Interviewer: The target is a MafI family immunity protein from Bacteroidota: MINEILTLDDVKQFAKELISEGLSFHPDDDFHDYVNLETKEPTYSEEEAGLRNKLMDKCFEICEQEDVDIYTLMMEEFLLETGLNKIIPLPSNE

The starting antibody Fv, numbered sequentially along each chain, is: VH: QVQLQESGPGLVKPSQTLSLTCSFSGFSLSTSGMGVGWIRQPSGKGLEWLAHIQYDWMKHYNPSLKSRLTISKDTSKNQVSLKITSVTAADTAVYFCAHLLSPFPYLDYWGQGTLVTVSS VL: DIQMTQSTSSLSASVGDRVTITCRASQSVYDFLNWYQQKPGKAVKLLIYYAKTLQSGVPSRFSGSGSGTDYTLTISSLQQEDFATYFCQQSRRYTFTFGQGTKLEIK

The predicted pose of the binder on its target:
Amino acid sequence: MINEILTLDDVKQFAKELISEGLSFHPDDDFHDYVNLETKEPTYSEEEAGLRNKLMDKCFEICEQEDVDIYTLMMEEFLLETGLNKIIPLPSNE
Amino acid sequence: QVQLQESGPGLVKPSQTLSLTCSFSGFSLSTSGMGVGWIRQPSGKGLEWLAHIQYDWMKHYNPSLKSRLTISKDTSKNQVSLKITSVTAADTAVYFCAHLLSPFPYLDYWGQGTLVTVSS
Amino acid sequence: DIQMTQSTSSLSASVGDRVTITCRASQSVYDFLNWYQQKPGKAVKLLIYYAKTLQSGVPSRFSGSGSGTDYTLTISSLQQEDFATYFCQQSRRYTFTFGQGTKLEIK
């Protein structure tokens, strides 16, 4: 797991890592709210959820500094990493 | 071909718990990006989103109703359920389930709806 | 919460007309805006997602436009089967909200 967010590339790397954990994440998510419904246990420990919330906060800061819409960026990363971009067109800056 | 079908009790007495089931086919909640949402519509009124649950078990609730709602899924049965506690006449509506496709998200296929009436 | 407003609750038009239905958000939704069609006795149908992208199987006479807080659904030449209620919905936030709907009726 990446542990610092300093650049837009770090934001994208964090998104890739979340997707590799099997998450349908959204930038508004509180990582404490993820629950494995088969076991009824939280997906993340208190420490793990807190770290991910802090990393997402840094993602918001970096995206604001770079004048990038975090919601669009995260959507694009999800589509690319899952292969859904072959079915659903990516929004373009073109 | 994606299909969803709601089932519910039809009639519920005030203060009881309303239980709804969405049975679906043509997709699996084990597939990345897939989810199921619940929407309701009182007679002659607009659409109100209630809750959704996704393939990774992430769930979200309408904040005005959150204390009364519980959503769950049985991936092996292709079913999603919604419970609404302490119902009143204001909960009388047609209830829809719909396929949710992340990450946009949007509700691309809907069931026909099931009417639930809350009456003494 | 993001409030969605469809200022026109009912609109009358004739077959062949160009029809526009508007939707306003209480804050920017950055094209996270979907359009749905509802007919009595039928399942609700997705028409347009992400403001402008036409869902598969939807006729090309439907189009979406707008940005920020102001979005429009356009039907370029109204057909008999297009008389229905149309809803906009934002998905920028997980607390999805719908406009109140615009009922399109025969003039």

All structures and binding outcomes here are computed predictions, and none has been measured.

What does heavy-chain D56→N, in CDR-H2, do?

Designer: It leaves predicted binding about the same, so the starting design remains the baseline. The aspartate rests against target L23 and S24 and hydrogen bonds to the side chain and backbone of S24. The neutral asparagine only grazes the target, so those bonds appear dispensable.

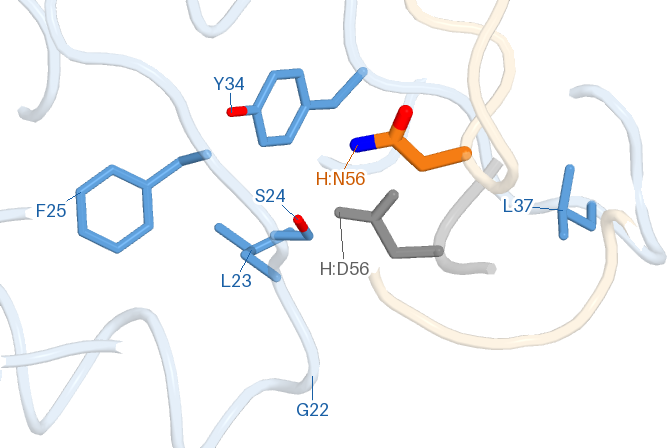
Heavy-chain D56→N, with the old side chain in gray, the new one in orange, and target residues including L23, S24 and Y34 in blue. These views use one predicted model apiece and draw its polar contacts as dashes; the text goes by what most predictions agree on, which may be fewer bonds.

Interviewer: And its neighbor, heavy-chain W57→D?

Designer: This candidate is predicted to bind about as well as the baseline, and is set aside. Aspartate meets target L37 just as tryptophan does, despite being smaller and charged. CDR-H3 gives up some packing against target L79 and I88, at no evident cost.

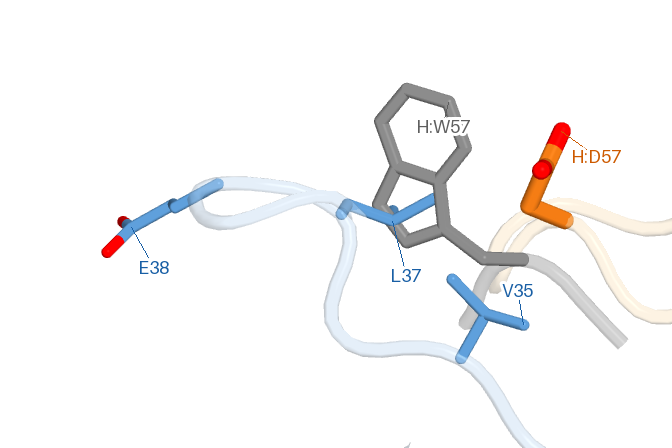
Heavy-chain W57→D beside target V35, L37 and E38.

Interviewer: What about light-chain Y49→K, in the framework?

Designer: That is predicted to weaken binding, so tyrosine stays. Its ring lies against target I88, while the lysine cannot be placed reliably. A charged, flexible side chain may be a poor partner for isoleucine, but that is only an inference.

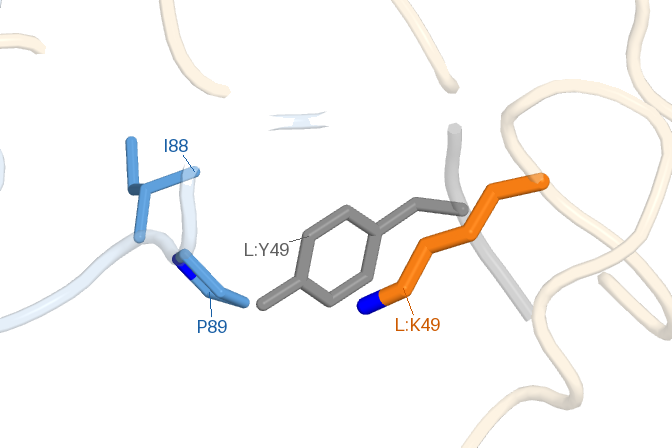
Light-chain Y49→K with target I88 and P89.

Interviewer: How does heavy-chain P103→Y fare, in CDR-H3?

Designer: Predicted binding hardly moves, and proline remains. It sits against target M75, F78 and L79, whereas tyrosine contacts F78 and L84, and CDR-H2 loses some contact with target L23 and S24. It looks like an exchange of one hydrophobic fit for another.

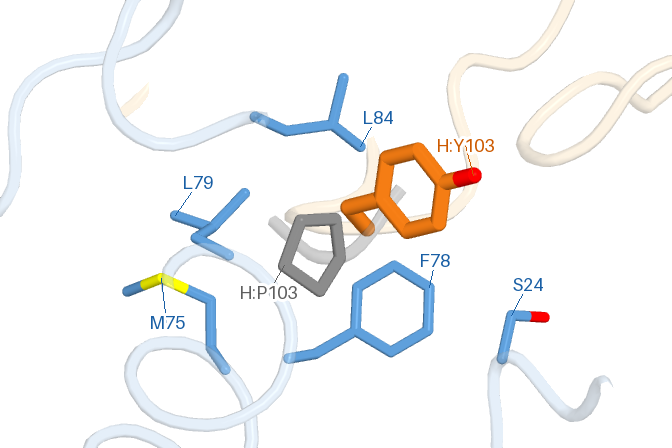
Heavy-chain P103→Y among target M75, F78, L79 and L84.

Interviewer: What happens with heavy-chain F104→L, in the same loop?

Designer: It is predicted to bind far better and becomes the baseline. Phenylalanine touches target M75, L79 and I88, while leucine keeps only M75, and light-chain R93 stops packing against target D28. These losses don't explain the gain. Possibly the smaller, more flexible side chain fits this hydrophobic surface with less strain.

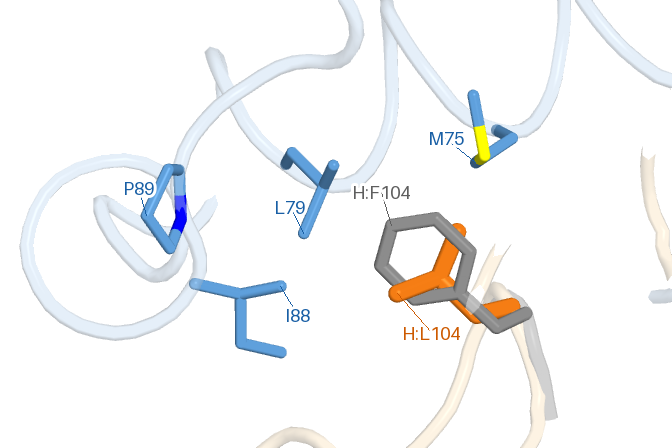
Heavy-chain F104→L with target M75, L79 and I88.

Interviewer: On that baseline, what does heavy-chain W57→Y do?

Designer: It makes little difference to predicted binding and is not kept. In this baseline, tryptophan lies against target L37 and E38. Tyrosine retains L37, and heavy-chain L104 picks up target I88. The smaller ring seems an adequate substitute.

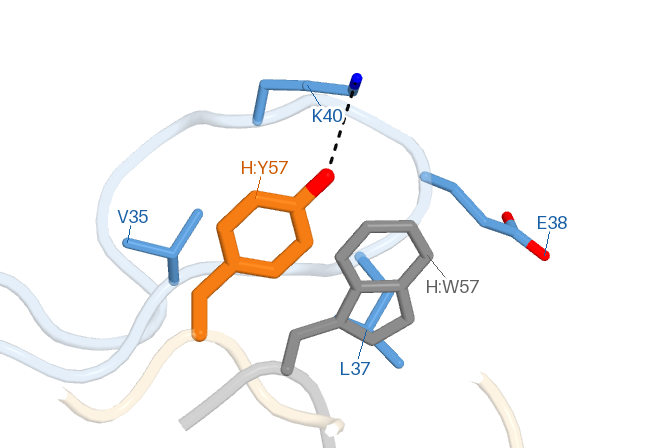
Heavy-chain W57→Y near target V35, L37, E38 and K40.

Interviewer: And heavy-chain W57→N?

Designer: This candidate is predicted to bind worse, so tryptophan stays. Asparagine contacts target V35 in place of L37 and E38, and heavy-chain D56 loses its packing on target L23. Both aspartate and tyrosine keep the L37 contact and are tolerated, so reaching that leucine may matter more than having a ring.

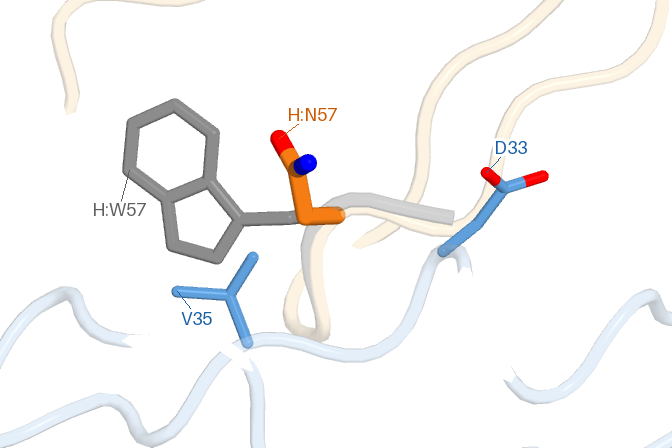
Heavy-chain W57→N near target D33 and V35, with the old binder laid onto the new pose.

Interviewer: Back in CDR-H3, what about heavy-chain L101→Q?

Designer: The change is predicted to strengthen binding, and it joins the baseline. Glutamine lies against target I88 as leucine does, and light-chain Y49 gains a hydrogen bond to the backbone of target P89. The benefit may be indirect, with glutamine letting nearby side chains settle more favorably against this target loop.

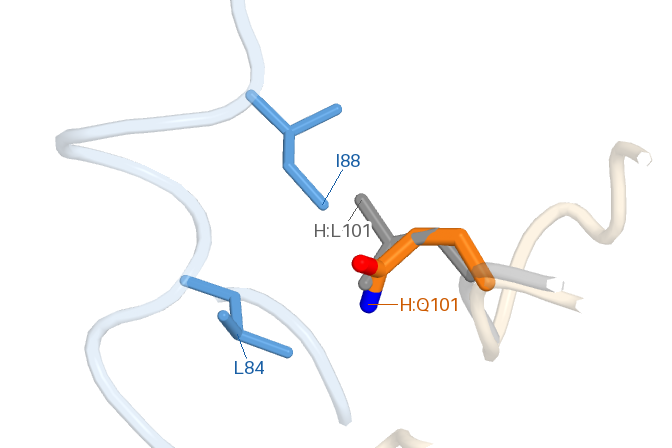
Heavy-chain L101→Q beside target L84 and I88.

Interviewer: What if that position changes again, with heavy-chain Q101→I?

Designer: Predicted binding becomes far worse, so glutamine is retained. Isoleucine still touches target I88, but heavy-chain P103 loses target M75. Branching close to the backbone might distort the loop, though the contacts alone don't account for so large a drop.

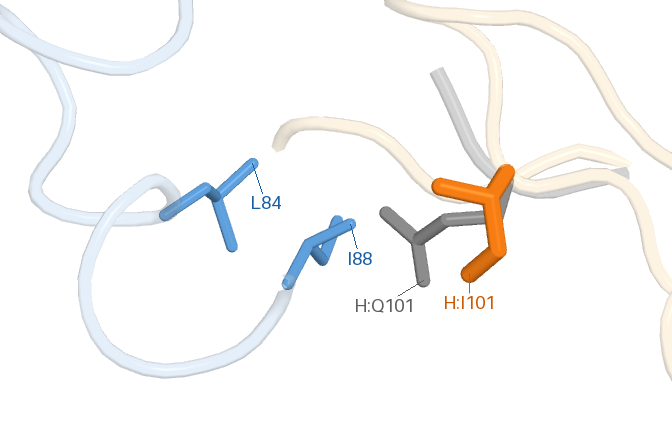
Heavy-chain Q101→I beside target L84 and I88.

Interviewer: How about the adjacent heavy-chain S102→W?

Designer: This candidate is predicted to bind better and takes over as the baseline. Serine only brushes target L84 and I88. Tryptophan packs against target S24, H26 and F78 and hydrogen bonds to the S24 backbone. Its large ring probably fills unused space, outweighing the loss of a backbone hydrogen bond from light-chain Y94 to target D28.

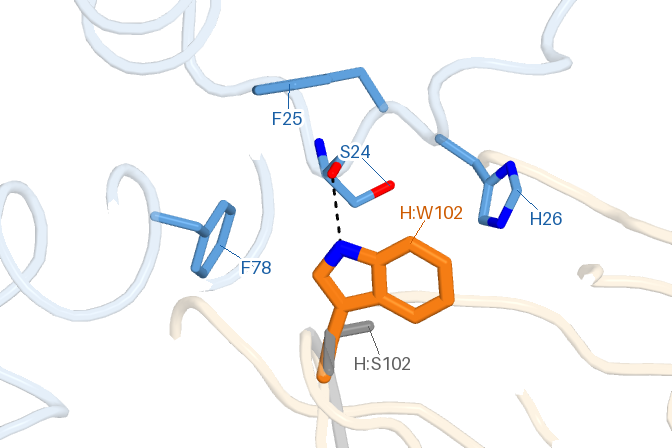
Heavy-chain S102→W with target S24, F25, H26 and F78.

Interviewer: In CDR-H1, what does heavy-chain G33→A do?

Designer: It is predicted to weaken binding, and glycine stays. Glycine skims target F78 and L84, and alanine skims only L84. Heavy-chain L104 shifts from target I88 to M75, heavy-chain Y55 loses target F78, and light-chain Y49 loses target I88. Even a methyl group here seems to disturb the surrounding packing.

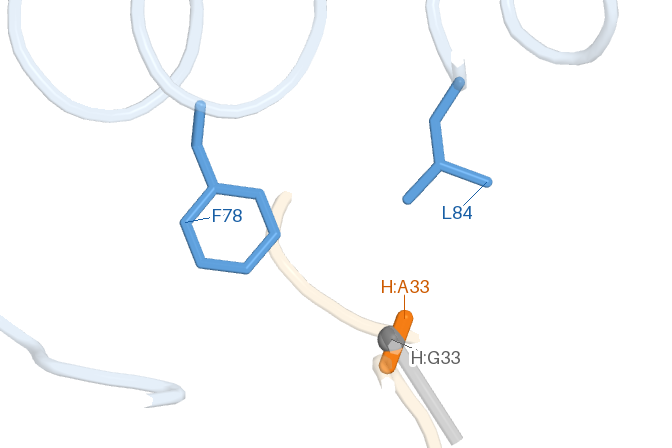
Heavy-chain G33→A near target F78 and L84.

Interviewer: And heavy-chain H60→N, in CDR-H2?

Designer: Binding is predicted to be much the same, so the baseline stands. Histidine hydrogen bonds to target D29, while asparagine makes no consistent contact. Light-chain Y94 gains hydrogen bonds to target D28 and D29, which may compensate.

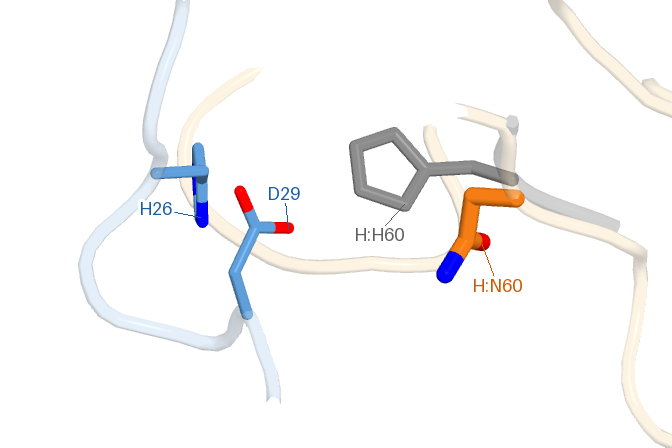
Heavy-chain H60→N with target H26 and D29.

Interviewer: What comes of heavy-chain D56→H?

Designer: There is no clear shift in predicted binding, and aspartate remains. Histidine rests against target G22, giving up the contacts with L23 and S24. Heavy-chain Q54 and H60 lose their hydrogen bonds to the target, while heavy-chain W102 gains one to the target F25 backbone and light-chain Y94 to target D29. This polar network seems able to rearrange.

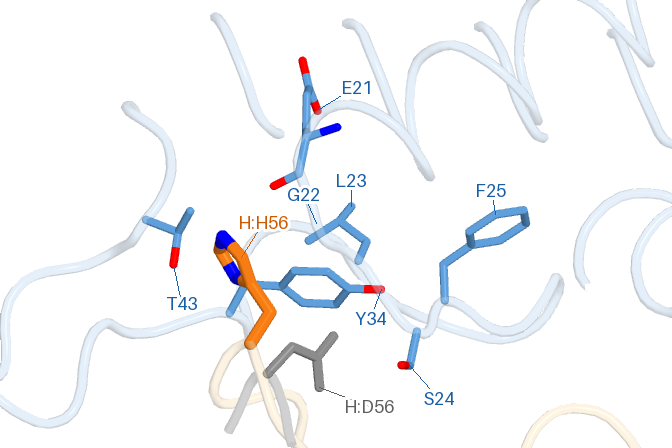
Heavy-chain D56→H near target G22, L23, S24 and F25.

Interviewer: What about heavy-chain L104→V, in CDR-H3?

Designer: It is predicted to bind about equally well and is not carried forward. Leucine contacts target I88 in this baseline, whereas valine contacts M75, and light-chain Y49 loses its hydrogen bond to target P89. Either aliphatic side chain appears to suit this patch.

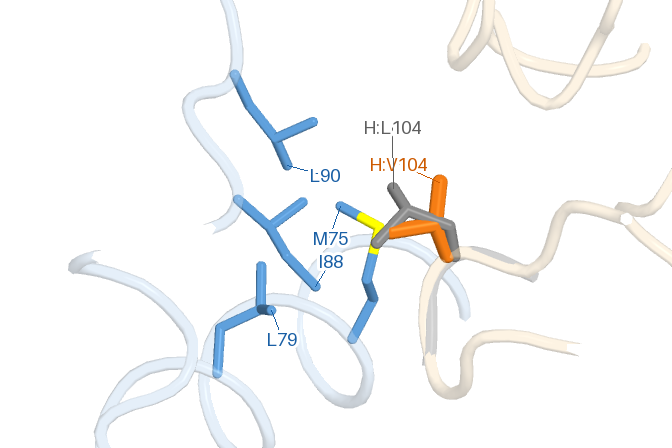
Heavy-chain L104→V among target M75, L79, I88 and L90.

Interviewer: How does heavy-chain S32→Y fare, in CDR-H1?

Designer: The candidate is predicted to bind worse, so serine stays. Serine has only glancing contact with target F78, T82 and L84. Tyrosine packs against target G22 and T82, and heavy-chain W102 gains a hydrogen bond to the target F25 backbone. These added contacts leave the decline unexplained.

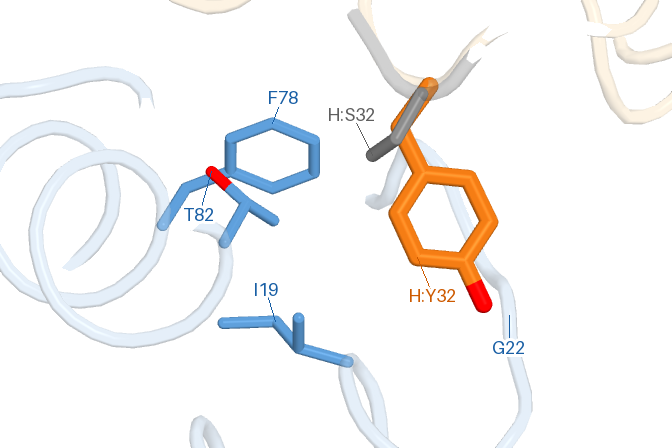
Heavy-chain S32→Y with target G22, F78 and T82.

Interviewer: And next to it, heavy-chain G33→T?

Designer: Weaker binding is predicted, and glycine is kept. Threonine packs against target F78, which glycine only skims, but heavy-chain Y55 loses F78 and heavy-chain Q101 loses target I88. New contacts from heavy-chain L104 to target M75 and light-chain Y50 to target P91 apparently don't compensate. As with alanine, a side chain here may push Y55 off its partner.

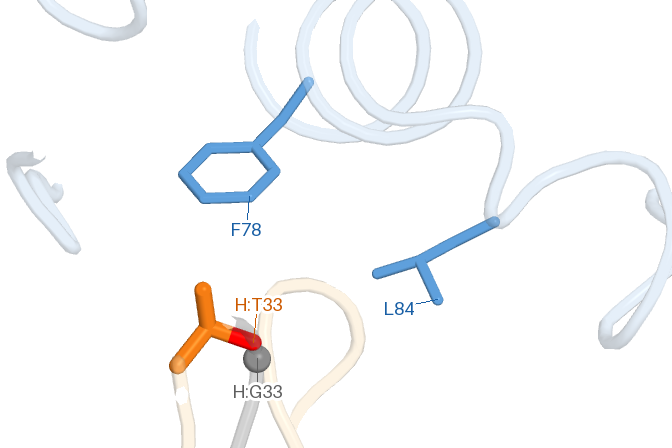
Heavy-chain G33→T near target F78 and L84.

Interviewer: What does heavy-chain M58→R do, in CDR-H2?

Designer: It leaves predicted binding essentially level, so methionine remains. Methionine lies against target D29 and Y34. Arginine keeps Y34 and forms salt bridges with target D29 and D33. The cost of stripping water from those charges may cancel their attraction.

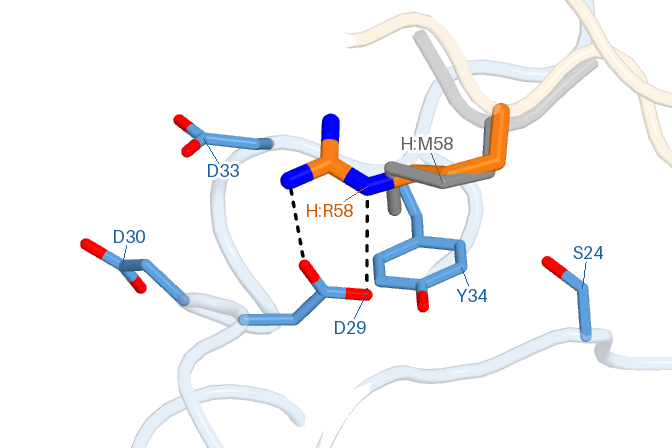
Heavy-chain M58→R with target D29, D33 and Y34.

Interviewer: Which candidate ranks highest overall?

Designer: The one combining heavy-chain L101→Q, S102→W and F104→L, all in CDR-H3. It is predicted to bind far better than the start, and its interface is modelled with confidence.

Its sequence is: VH: QVQLQESGPGLVKPSQTLSLTCSFSGFSLSTSGMGVGWIRQPSGKGLEWLAHIQYDWMKHYNPSLKSRLTISKDTSKNQVSLKITSVTAADTAVYFCAHLQWPLPYLDYWGQGTLVTVSS VL: DIQMTQSTSSLSASVGDRVTITCRASQSVYDFLNWYQQKPGKAVKLLIYYAKTLQSGVPSRFSGSGSGTDYTLTISSLQQEDFATYFCQQSRRYTFTFGQGTKLEIK

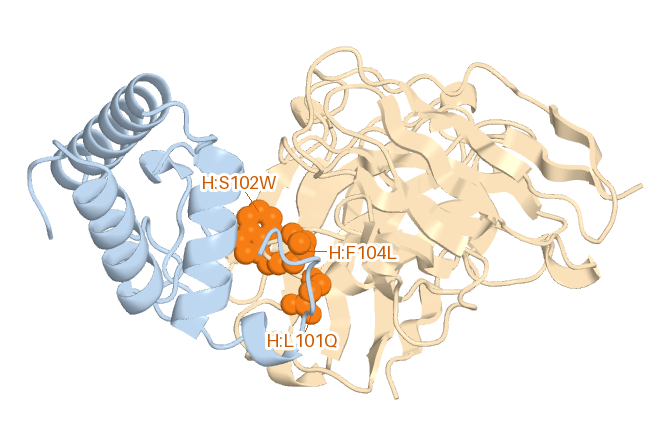
The whole final complex, with the target in pale blue, the binder in pale orange, and side chains that differ from the start as orange spheres.

Interviewer: So what does this target want from a binder?

Designer: The predictions favor a well-fitted CDR-H3 over the hydrophobic surface formed by target M75, F78, L79 and I88. On the heavy chain, that means glutamine at 101, tryptophan at 102 reaching target S24, H26 and F78, proline or tyrosine at 103, and an aliphatic residue such as leucine or valine at 104.

In CDR-H2, they favor keeping heavy-chain Y55 against target F78, and a side chain at 57 that reaches target L37. Heavy-chain positions 56, 58 and 60 tolerate the polar replacements tried, and extra salt bridges from 58 bring no predicted gain.

On the light chain, tyrosine is favored at 49, beside target I88. Light-chain F32 and Y50 cover target M75, while light-chain R92 and R93 pair with target D69 and D28, though no candidate tests those positions.

The predictions argue against lysine at light-chain 49 and, on the heavy chain, against tyrosine at 32, alanine or threonine in place of G33, asparagine at 57, isoleucine at 101 and phenylalanine at 104. They favor added bulk where there appears to be room, as at heavy-chain 102, and small residues at heavy-chain 32 and 33.